The target is BAG family molecular chaperone regulator 1 from Meloidogyne.

Target sequence: MFLIFKHNTTEFKIQIKVGNNNEGNEEIEEGESSESLPSTLGELRKQISQKTQCDITTMKLIKKGKFIIAPMEESLENLGFNENDKILVIGGSSKIDEGKEILIKYEKTHLTKLNGIFKEIDEDLSEMERNFLEGEMLNEMLRRMEKRLNEFTEHSLQHLEAIDALNIYTDNSIEEQNQRNRERRKTLVDNIQELLRANDKNILRFEQYKKSLEFPDLKP

Starting minibinder: RRRRRRRRRRRLLRLAREQLAQLRAFLRENPDDDDDIRASVRRMARMLQDFLYDESNDDDDDDDE

The two are predicted to dock like this:
């Protein structure tokens, strides 16, 4: 007996053993390889899991709008299947990757802010270079900009230390997850190091601007 | 010495308020100017506003000026 399964956008067939003696001739000539046909709900769930990556224990099976709820050892002949019945499979196979969630949260919270602060410093420095300030107000704004540039470096270095201290490995994580999370952490570090290099260029740009003022200035 | 710093600070606050008022008046009186010019003036005004805000947070007394 064949059942038709649908999970997301994919559709596939699994042949099951209906218990007539079940040996209907299909047992002898099963169309797919020599494997045993599933005869219990647990065996059927295992084959569905192999094709969909859904978790065997949490997947939901729906026939004609009704959940199929039975013990894993329940015989499939007791579940009222007919030839070519369509069964909807609902479930995800995603293991929780705690290291990924930590890194994504750090990026959204801290790297986004750091990028914004860099942009504000960069644009404010561009505006100062248009010489809209003079005299004592200019001197005070120069002092404040220097502090902002230096604090950005300090804060960025603190973030690099904090990222190195993040616990991106757990006892339940697998090596494939760990490797991907090392790559994610490296990308986050590289982004902050790029911001540090860009801020160093703005420090040099700021010192060149101060030097270009050369001024004395101005007092009447 | 503390008196010189307070007097200098009061001068800076006055200058910042006067320049901020001029920049805000420019924006009101020139709504049709080039977007780049208006964006530059808004950023100038924001820098002065940030200075004024930071100085008010550093005071023991608010706004006695």
């Amino acid at each position: 007996m064949f059942l038709i399964f649908k999970h997301n956008t994919t559709e596939f067939k699994i042949q099951i053993k209906v218990g007539n003696n079940n040996e209907g001739n299909e047992e002898i000539e099963e169309g797919e390889s020599s494997e045993s046909l599933p005869s219990t709900l647990g065996e059927l769930r295992k084959q569905i899991s192999q094709k969909t990556q859904c978790d065997i224990t949490t997947m939901k099976l729906i026939k004609k709008g009704k959940f199929i709820i039975a013990p894993m050892e329940e015989s499939l002949e007791n579940l009222g299947f007919n030839e070519n019945d369509k069964i909807l499979v609902i479930g995800g196979s995603s293991k929780i990757d705690e290291g990924k969630e930590i890194l994504i949260k750090y990026e959204k919270t801290h790297l986004t802010k750091l990028n914004g602060i860099f942009k504000e410093i960069d644009e404010d420095l561009s505006e100062m270079e248009r010489n809209f300030l003079e005299g004592e107000m200019l001197n005070e704004m120069l002092r404040r900009m220097e502090k902002r540039l230096n604090e950005f470096t300090e804060h960025s270095l603190q973030h690099l230390e904090a990222i190195d201290a993040l616990n991106i490995y757990t006892d339940n994580s697998i090596e494939e997850q760990n490797q991907r999370n090392r790559e994610r952490r490296k990308t986050l570090v590289d982004n902050i190091q790029e911001l540090l290099r860009a801020n160093d260029k703005n420090i040099l740009r700021f010192e060149q601007y101060k030097k270009s003022l050369e001024f004395p200035d101005l007092k009447p | 010495r503390r008196r010189r710093r307070r007097r200098r600070r009061r001068r800076l606050l006055r200058l910042a308020r006067e320049q901020l008022a001029q920049l805000r008046a420019f924006l009101r009186e020139n709504p049709d100017d080039d977007d780049d010019i208006r964006a530059s003036v808004r950023r100038m005004a924001r820098m002065l506003q940030d200075f004024l805000y930071d100085e008010s947070n550093d005071d023991d007394d608010d706004d006695d000026e």

Every structure here, and every call on whether binding rises, falls or holds, is computed rather than measured.

## Round 1: Positions 43 and 50

The binder's first replacements are R to K at position 43 and D to E at position 50, both in helix 2. R43 forms salt bridges with target E120, E123 and D124, while D50 grazes target R144.

The pair pushes predicted binding downward, and the variant has no reliable bound pose. Lysine may be unable to span that acidic cluster like arginine, though either replacement could be responsible.

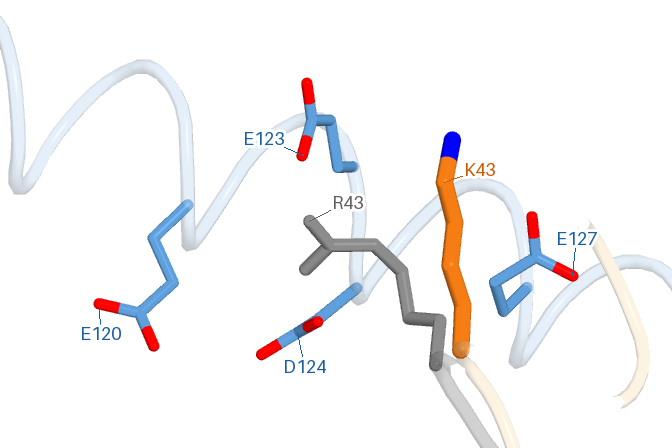
R to K at position 43 beside target E120, E123, D124 and E127, with the old side chain gray, the new one orange and the target's residues blue. Here and below, any dashes link polar atoms that lie close in one sampled model; the discussion ignores those that don't recur across predictions.

## Round 2: Position 15

In helix 1, L15 just brushes target M137. Introduce L to E at position 15 and you get a decline in predicted binding. The pose is uncertain, so contacts cannot explain why.

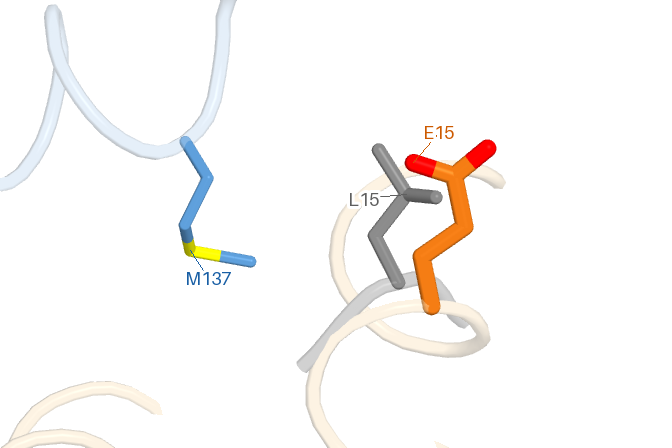
L to E at position 15, near target M137.

## Round 3: Positions 11, 19, 27 and 49

This round combines R to Y at position 11, Q to F at 19, L to I at 27 and Q to H at 49. R11 pairs with target E136, Q19 hydrogen-bonds to the backbone of target F132, and the others lack steady contacts.

The variant is modelled as a far worse binder than the running best, with no convincing pose. Losing those polar links may contribute.

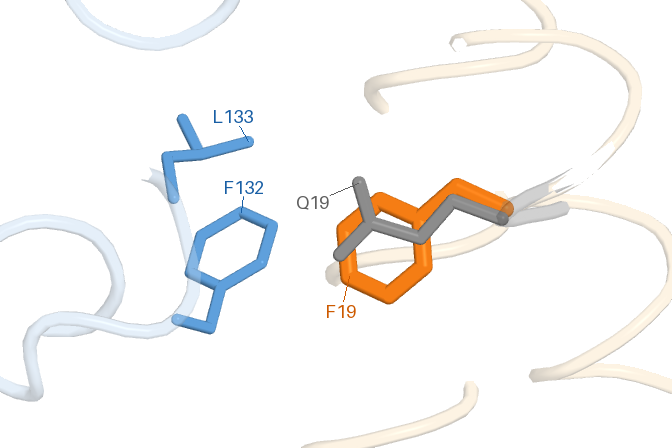
Q to F at position 19, overlaid on the earlier pose near target F132 and L133.

## Round 4: Position 51

F51 rests against target M137, E140, M141 and R144. With F to Y at position 51 applied, predicted binding is enhanced, and this variant succeeds the starting design as the running best.

Tyrosine keeps the same partners, and binder M47 gains contact with target M141. A hydroxyl may suit this partly charged patch, though no new hydrogen bond appears.

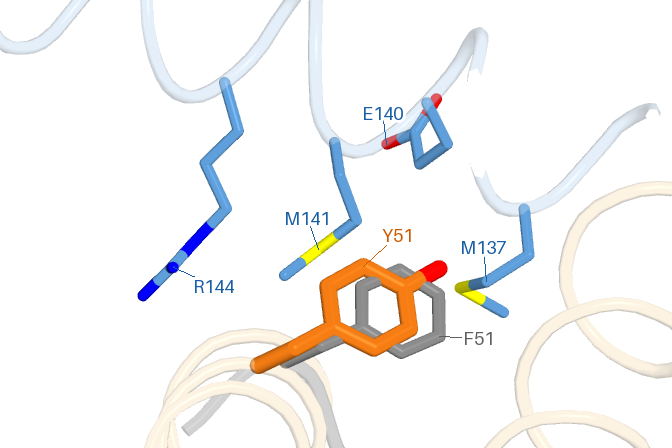
F to Y at position 51, among target M137, E140, M141 and R144.

## Round 5: Position 44

Next is M to I at position 44, where methionine leans on target F132. This replacement sharply weakens predicted affinity.

Isoleucine touches target E127, F132 and L133, and some contacts form elsewhere. However, binder Q19 loses its hydrogen bond, and M47 loses target F132 and M141. Isoleucine's branch near the backbone plausibly disturbs the surrounding fit.

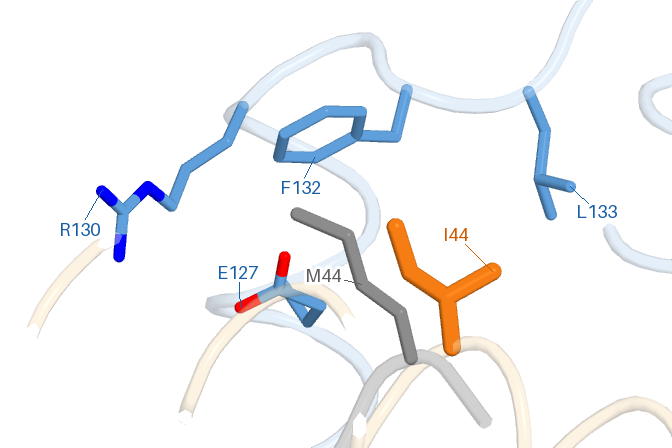
M to I at position 44, with target E127, R130, F132 and L133.

## Round 6: Positions 44, 48, 50 and 55

The replacements are M to R at position 44, L to Q at 48, D to N at 50 and E to D at 55. The old residues sit by target F132, M137, R144 and E140, respectively.

Basically, the set drives predicted binding steeply downward and leaves no dependable pose. Arginine and glutamine together may strip too much hydrophobic surface from the interface.

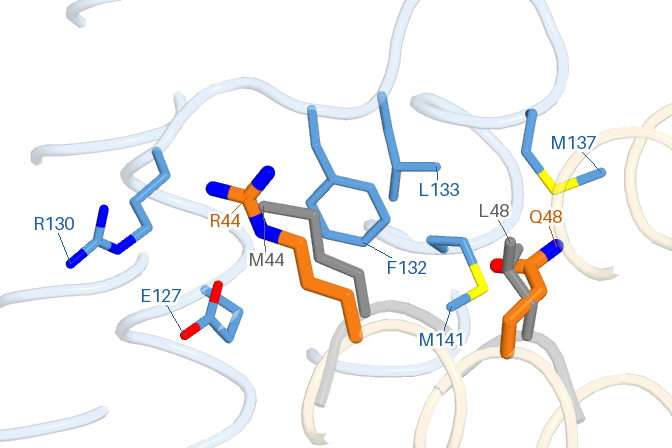
M to R at position 44 and L to Q at 48, overlaid on the earlier pose with target F132 and M137.

## Round 7: Positions 44 and 48

M44 lies against target F132, and L48 against target M137. Introduce M to Q at position 44 with L to F at position 48 and you get a large improvement in predicted binding. Both carry forward.

Q44 keeps the F132 contact and hydrogen-bonds to target E127, while F48 spreads across target F132, L133, M137 and M141. Together, a polar link and broader hydrophobic packing seem to outweigh losing Q19's hydrogen bond and M47's contact with target M141.

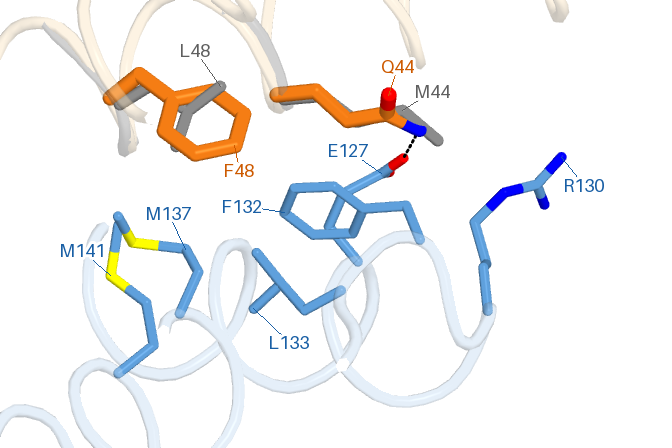
M to Q at position 44 and L to F at 48, with target E127, F132, L133, M137 and M141.

## Round 8: Position 19

Q19 now has no steady partner. The variant with Q to L at position 19 is predicted to bind about as well as the running best, and is not kept. Leucine finds no partner either, although binder L15 settles against target M137.

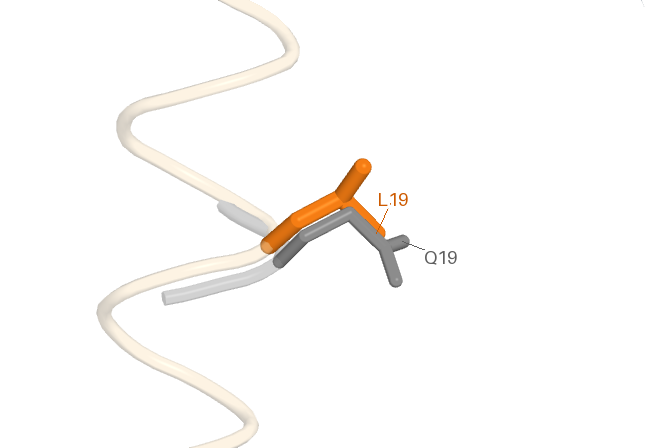
Q to L at position 19, with no target residue close enough to draw.

## Round 9: Positions 12 and 16

L12 nestles against target E136, M137 and E140, while A16 only skims M137. With L to Y at position 12 and A to L at position 16 applied, predicted binding is greatly reduced. No clear pose emerges; the larger side chains may crowd this surface.

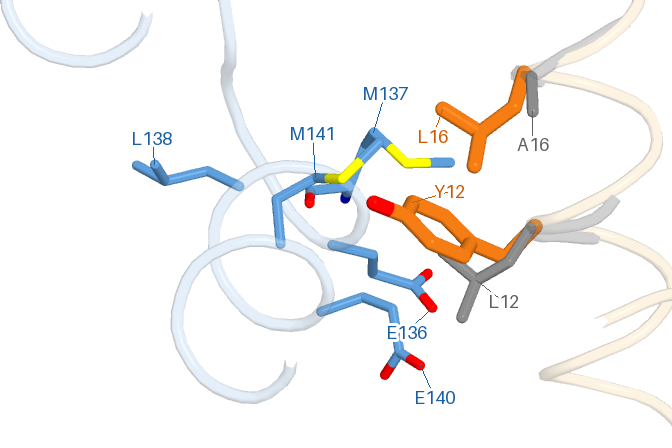
L to Y at position 12 and A to L at 16, overlaid on the earlier pose with target E136, M137 and E140.

## Round 10: Positions 47 and 51

Here M to E at position 47 joins Y to L at position 51. M47 contacts target D124, E127, M128 and F132, and Y51 covers target E140 and M141.

The pair severely weakens predicted affinity, leaving the pose unresolved. Glutamate would probably be repelled by D124 and E127, while leucine gives up the ring's broad surface.

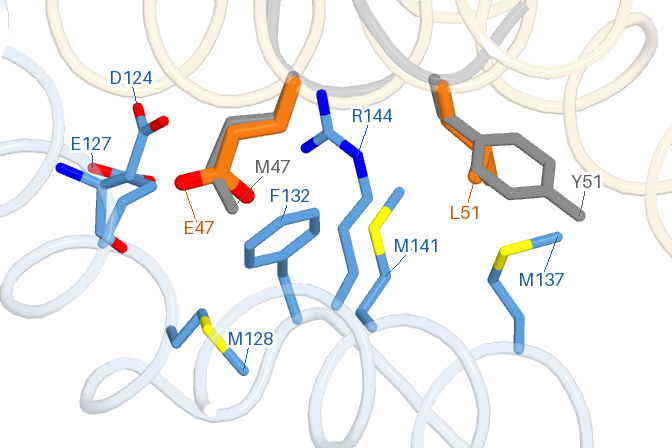
M to E at position 47 and Y to L at 51, overlaid on the earlier pose with target D124, E127 and M141.

## Round 11: Positions 40, 44, 50 and 51

This round brings S to A at position 40, Q to M at 44, D to S at 50 and Y to F at 51. S40 hydrogen-bonds to target E127 and R130, and Q44 to E127. D50 lies near target D124, and Y51 against target E140 and M141.

The combination sends predicted binding far downward. A40 and M44 cannot make those hydrogen bonds, and binder R43 trades its salt bridges to target E120 and E123 for E127. Disrupting this network likely costs more than relieving D50's charge repulsion gains.

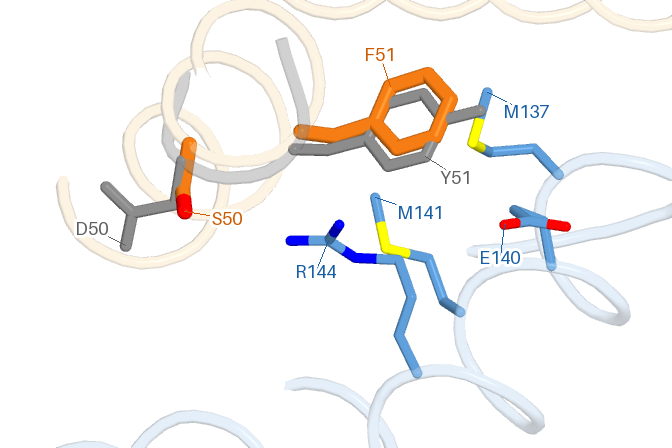
Y to F at position 51 and D to S at 50, with target M137, E140, M141 and R144.

## Round 12: Position 51

Introduce Y to F at position 51 alone, against target E140 and M141, and you get essentially no shift in predicted binding. Y51 stays.

Phenylalanine keeps those contacts and adds target R144. The hydroxyl seems dispensable in this design, which points to the other replacements in round 11.

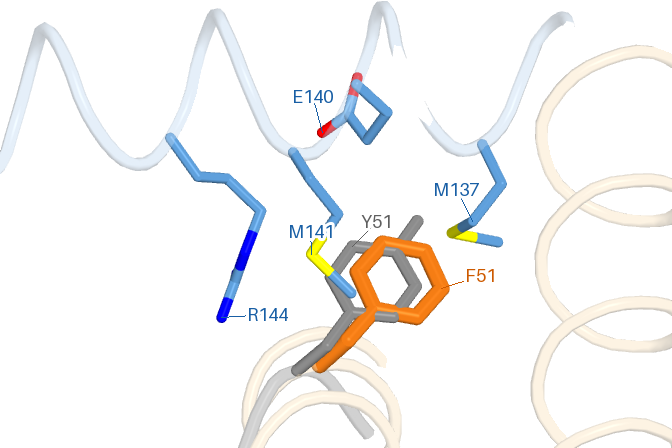
Y to F at position 51, beside target M137, E140, M141 and R144.

## Round 13: Positions 1, 8, 23 and 65

Next come R to S at position 1, R to K at 8, L to K at 23 and E to A at 65. Only R8 has a steady contact, a salt bridge with target E140.

The variant is modelled as a better binder than the running best and takes its place. K8 merely grazes target E136 and the others remain unengaged, so the contacts do not explain the gain.

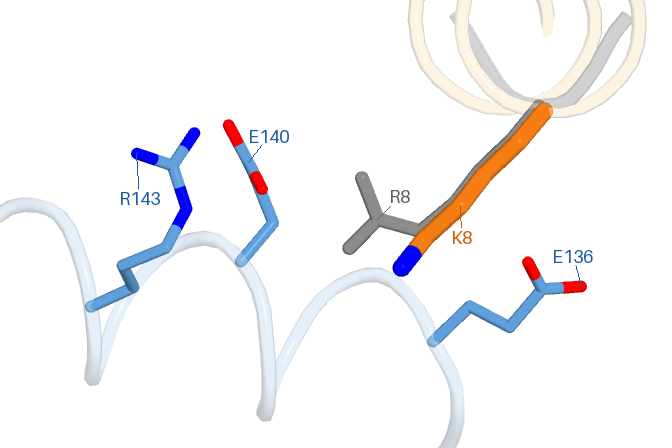
R to K at position 8, near target E136, E140 and R143.

## Round 14: Positions 15 and 46

L15 brushes target M137, and R46 pairs with target E120. With L to E at position 15 and R to K at position 46 applied, predicted binding is maintained, and the running best stands.

K46 preserves the salt bridge, E15 rests on M137, and binder R43 and Y51 gain contacts. The penalty for E15 in round 2 apparently depends on the surrounding sequence.

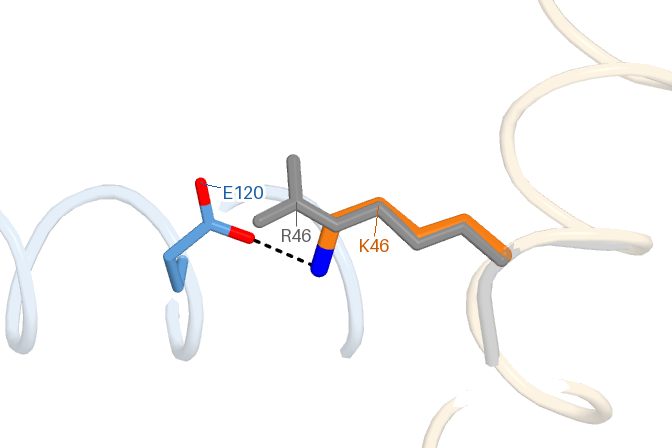
R to K at position 46, beside target E120.

## Round 15: Positions 12, 48, 51 and 54

The replacements are L to K at position 12, F to Y at 48, Y to Q at 51 and D to E at 54. L12, F48 and Y51 cover the patch around target M137 and M141, while D54 pairs with target R144.

This set greatly weakens predicted affinity, and no trustworthy pose results. More polar side chains probably suit those methionines poorly.

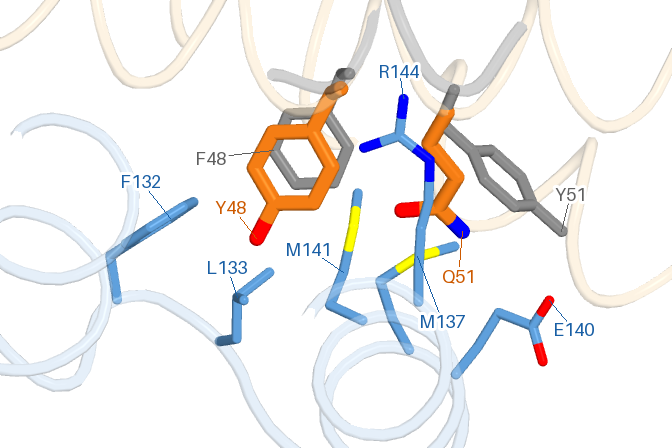
F to Y at position 48 and Y to Q at 51, overlaid on the earlier pose with target F132, M137 and M141.

## Round 16: Position 36

D36 makes no lasting target contact. Basically, D to A at position 36 moves predicted binding nowhere, and it is not retained. Alanine is equally unengaged, which likely explains the tolerance.

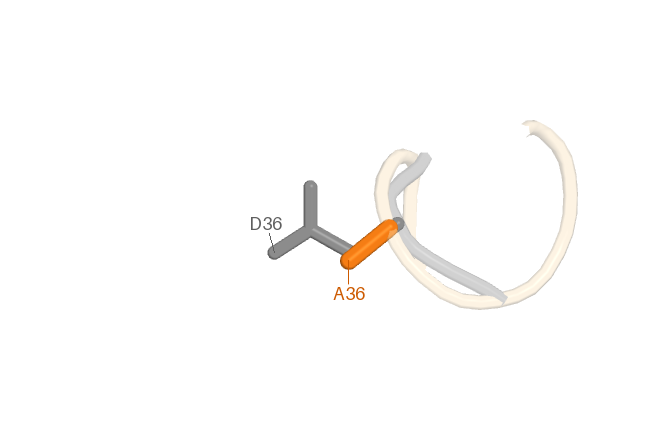
D to A at position 36, with no target residue near enough to show.

## Round 17: Positions 11, 12, 43 and 50

This round combines R to H at position 11, L to R at 12, R to L at 43 and D to E at 50. R11 pairs with target E136, L12 lies on target M137, R43 bridges the target's acidic cluster, and D50 sits near target D124.

Introduce all four and you get a steep decline in predicted binding, with no settled pose. Lost salt bridges and lost hydrophobic packing are both plausible causes.

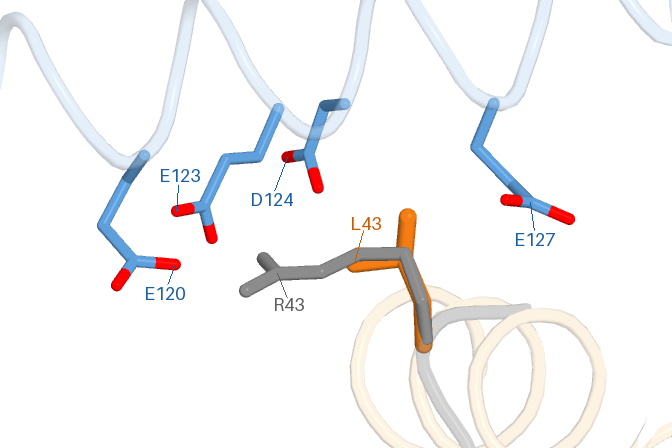
R to L at position 43, overlaid on the earlier pose with target E120, E123, D124 and E127.

## Round 18: Positions 48 and 51

Here F to L at position 48 accompanies Y to F at position 51. F48 spans target F132, L133, M137 and M141, and Y51 meets target E140 and M141.

The variant is modelled as a worse binder than the running best. F51 stays well packed, but L48 scarcely reaches M141. Since Y to F was neutral in round 12, losing the ring at 48 is the likelier cause.

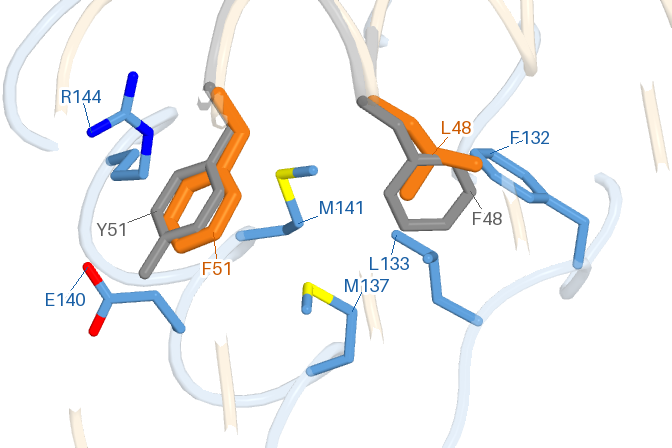
F to L at position 48 and Y to F at 51, with target F132, L133, M137, E140 and M141.

## What this target wants

The overall best design comes from round 13 and is predicted to bind far better than the start. It carries Y51 from round 4, Q44 and F48 from round 7, and S1, K8, K23 and A65.

Final sequence: SRRRRRRKRRRLLRLAREQLAQKRAFLRENPDDDDDIRASVRRQARMFQDYLYDESNDDDDDDDA

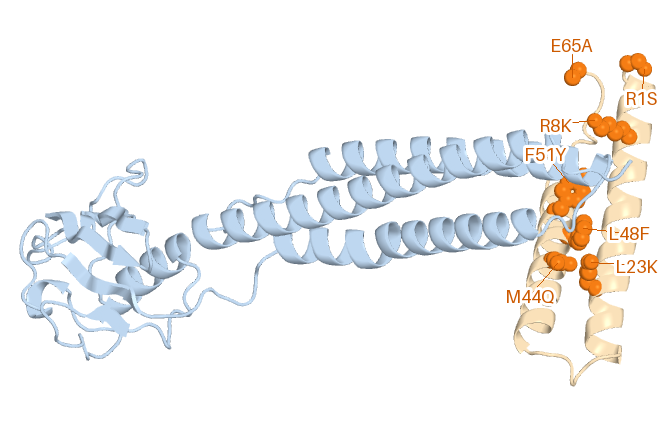
The final complex, with the target pale blue, the binder pale orange and side chains that differ from the start as orange spheres.

The predictions favor a hydrophobic center on the binder: F48 over the target's F132 and methionines, an aromatic Y or F at 51, and M47 and L12 alongside. Around it, they favor polar partners for the target's charges. R43 and a positive residue at 46 face the acidic cluster, S40 and Q44 hydrogen-bond to target E127, and R11 and D54 pair with target E136 and R144.

They disfavor isoleucine at 44. On the less direct evidence of combined replacements, they also disfavor replacing R43, putting an acid at 47, adding bulk or charge at 12, and giving up the rings at 48 and 51.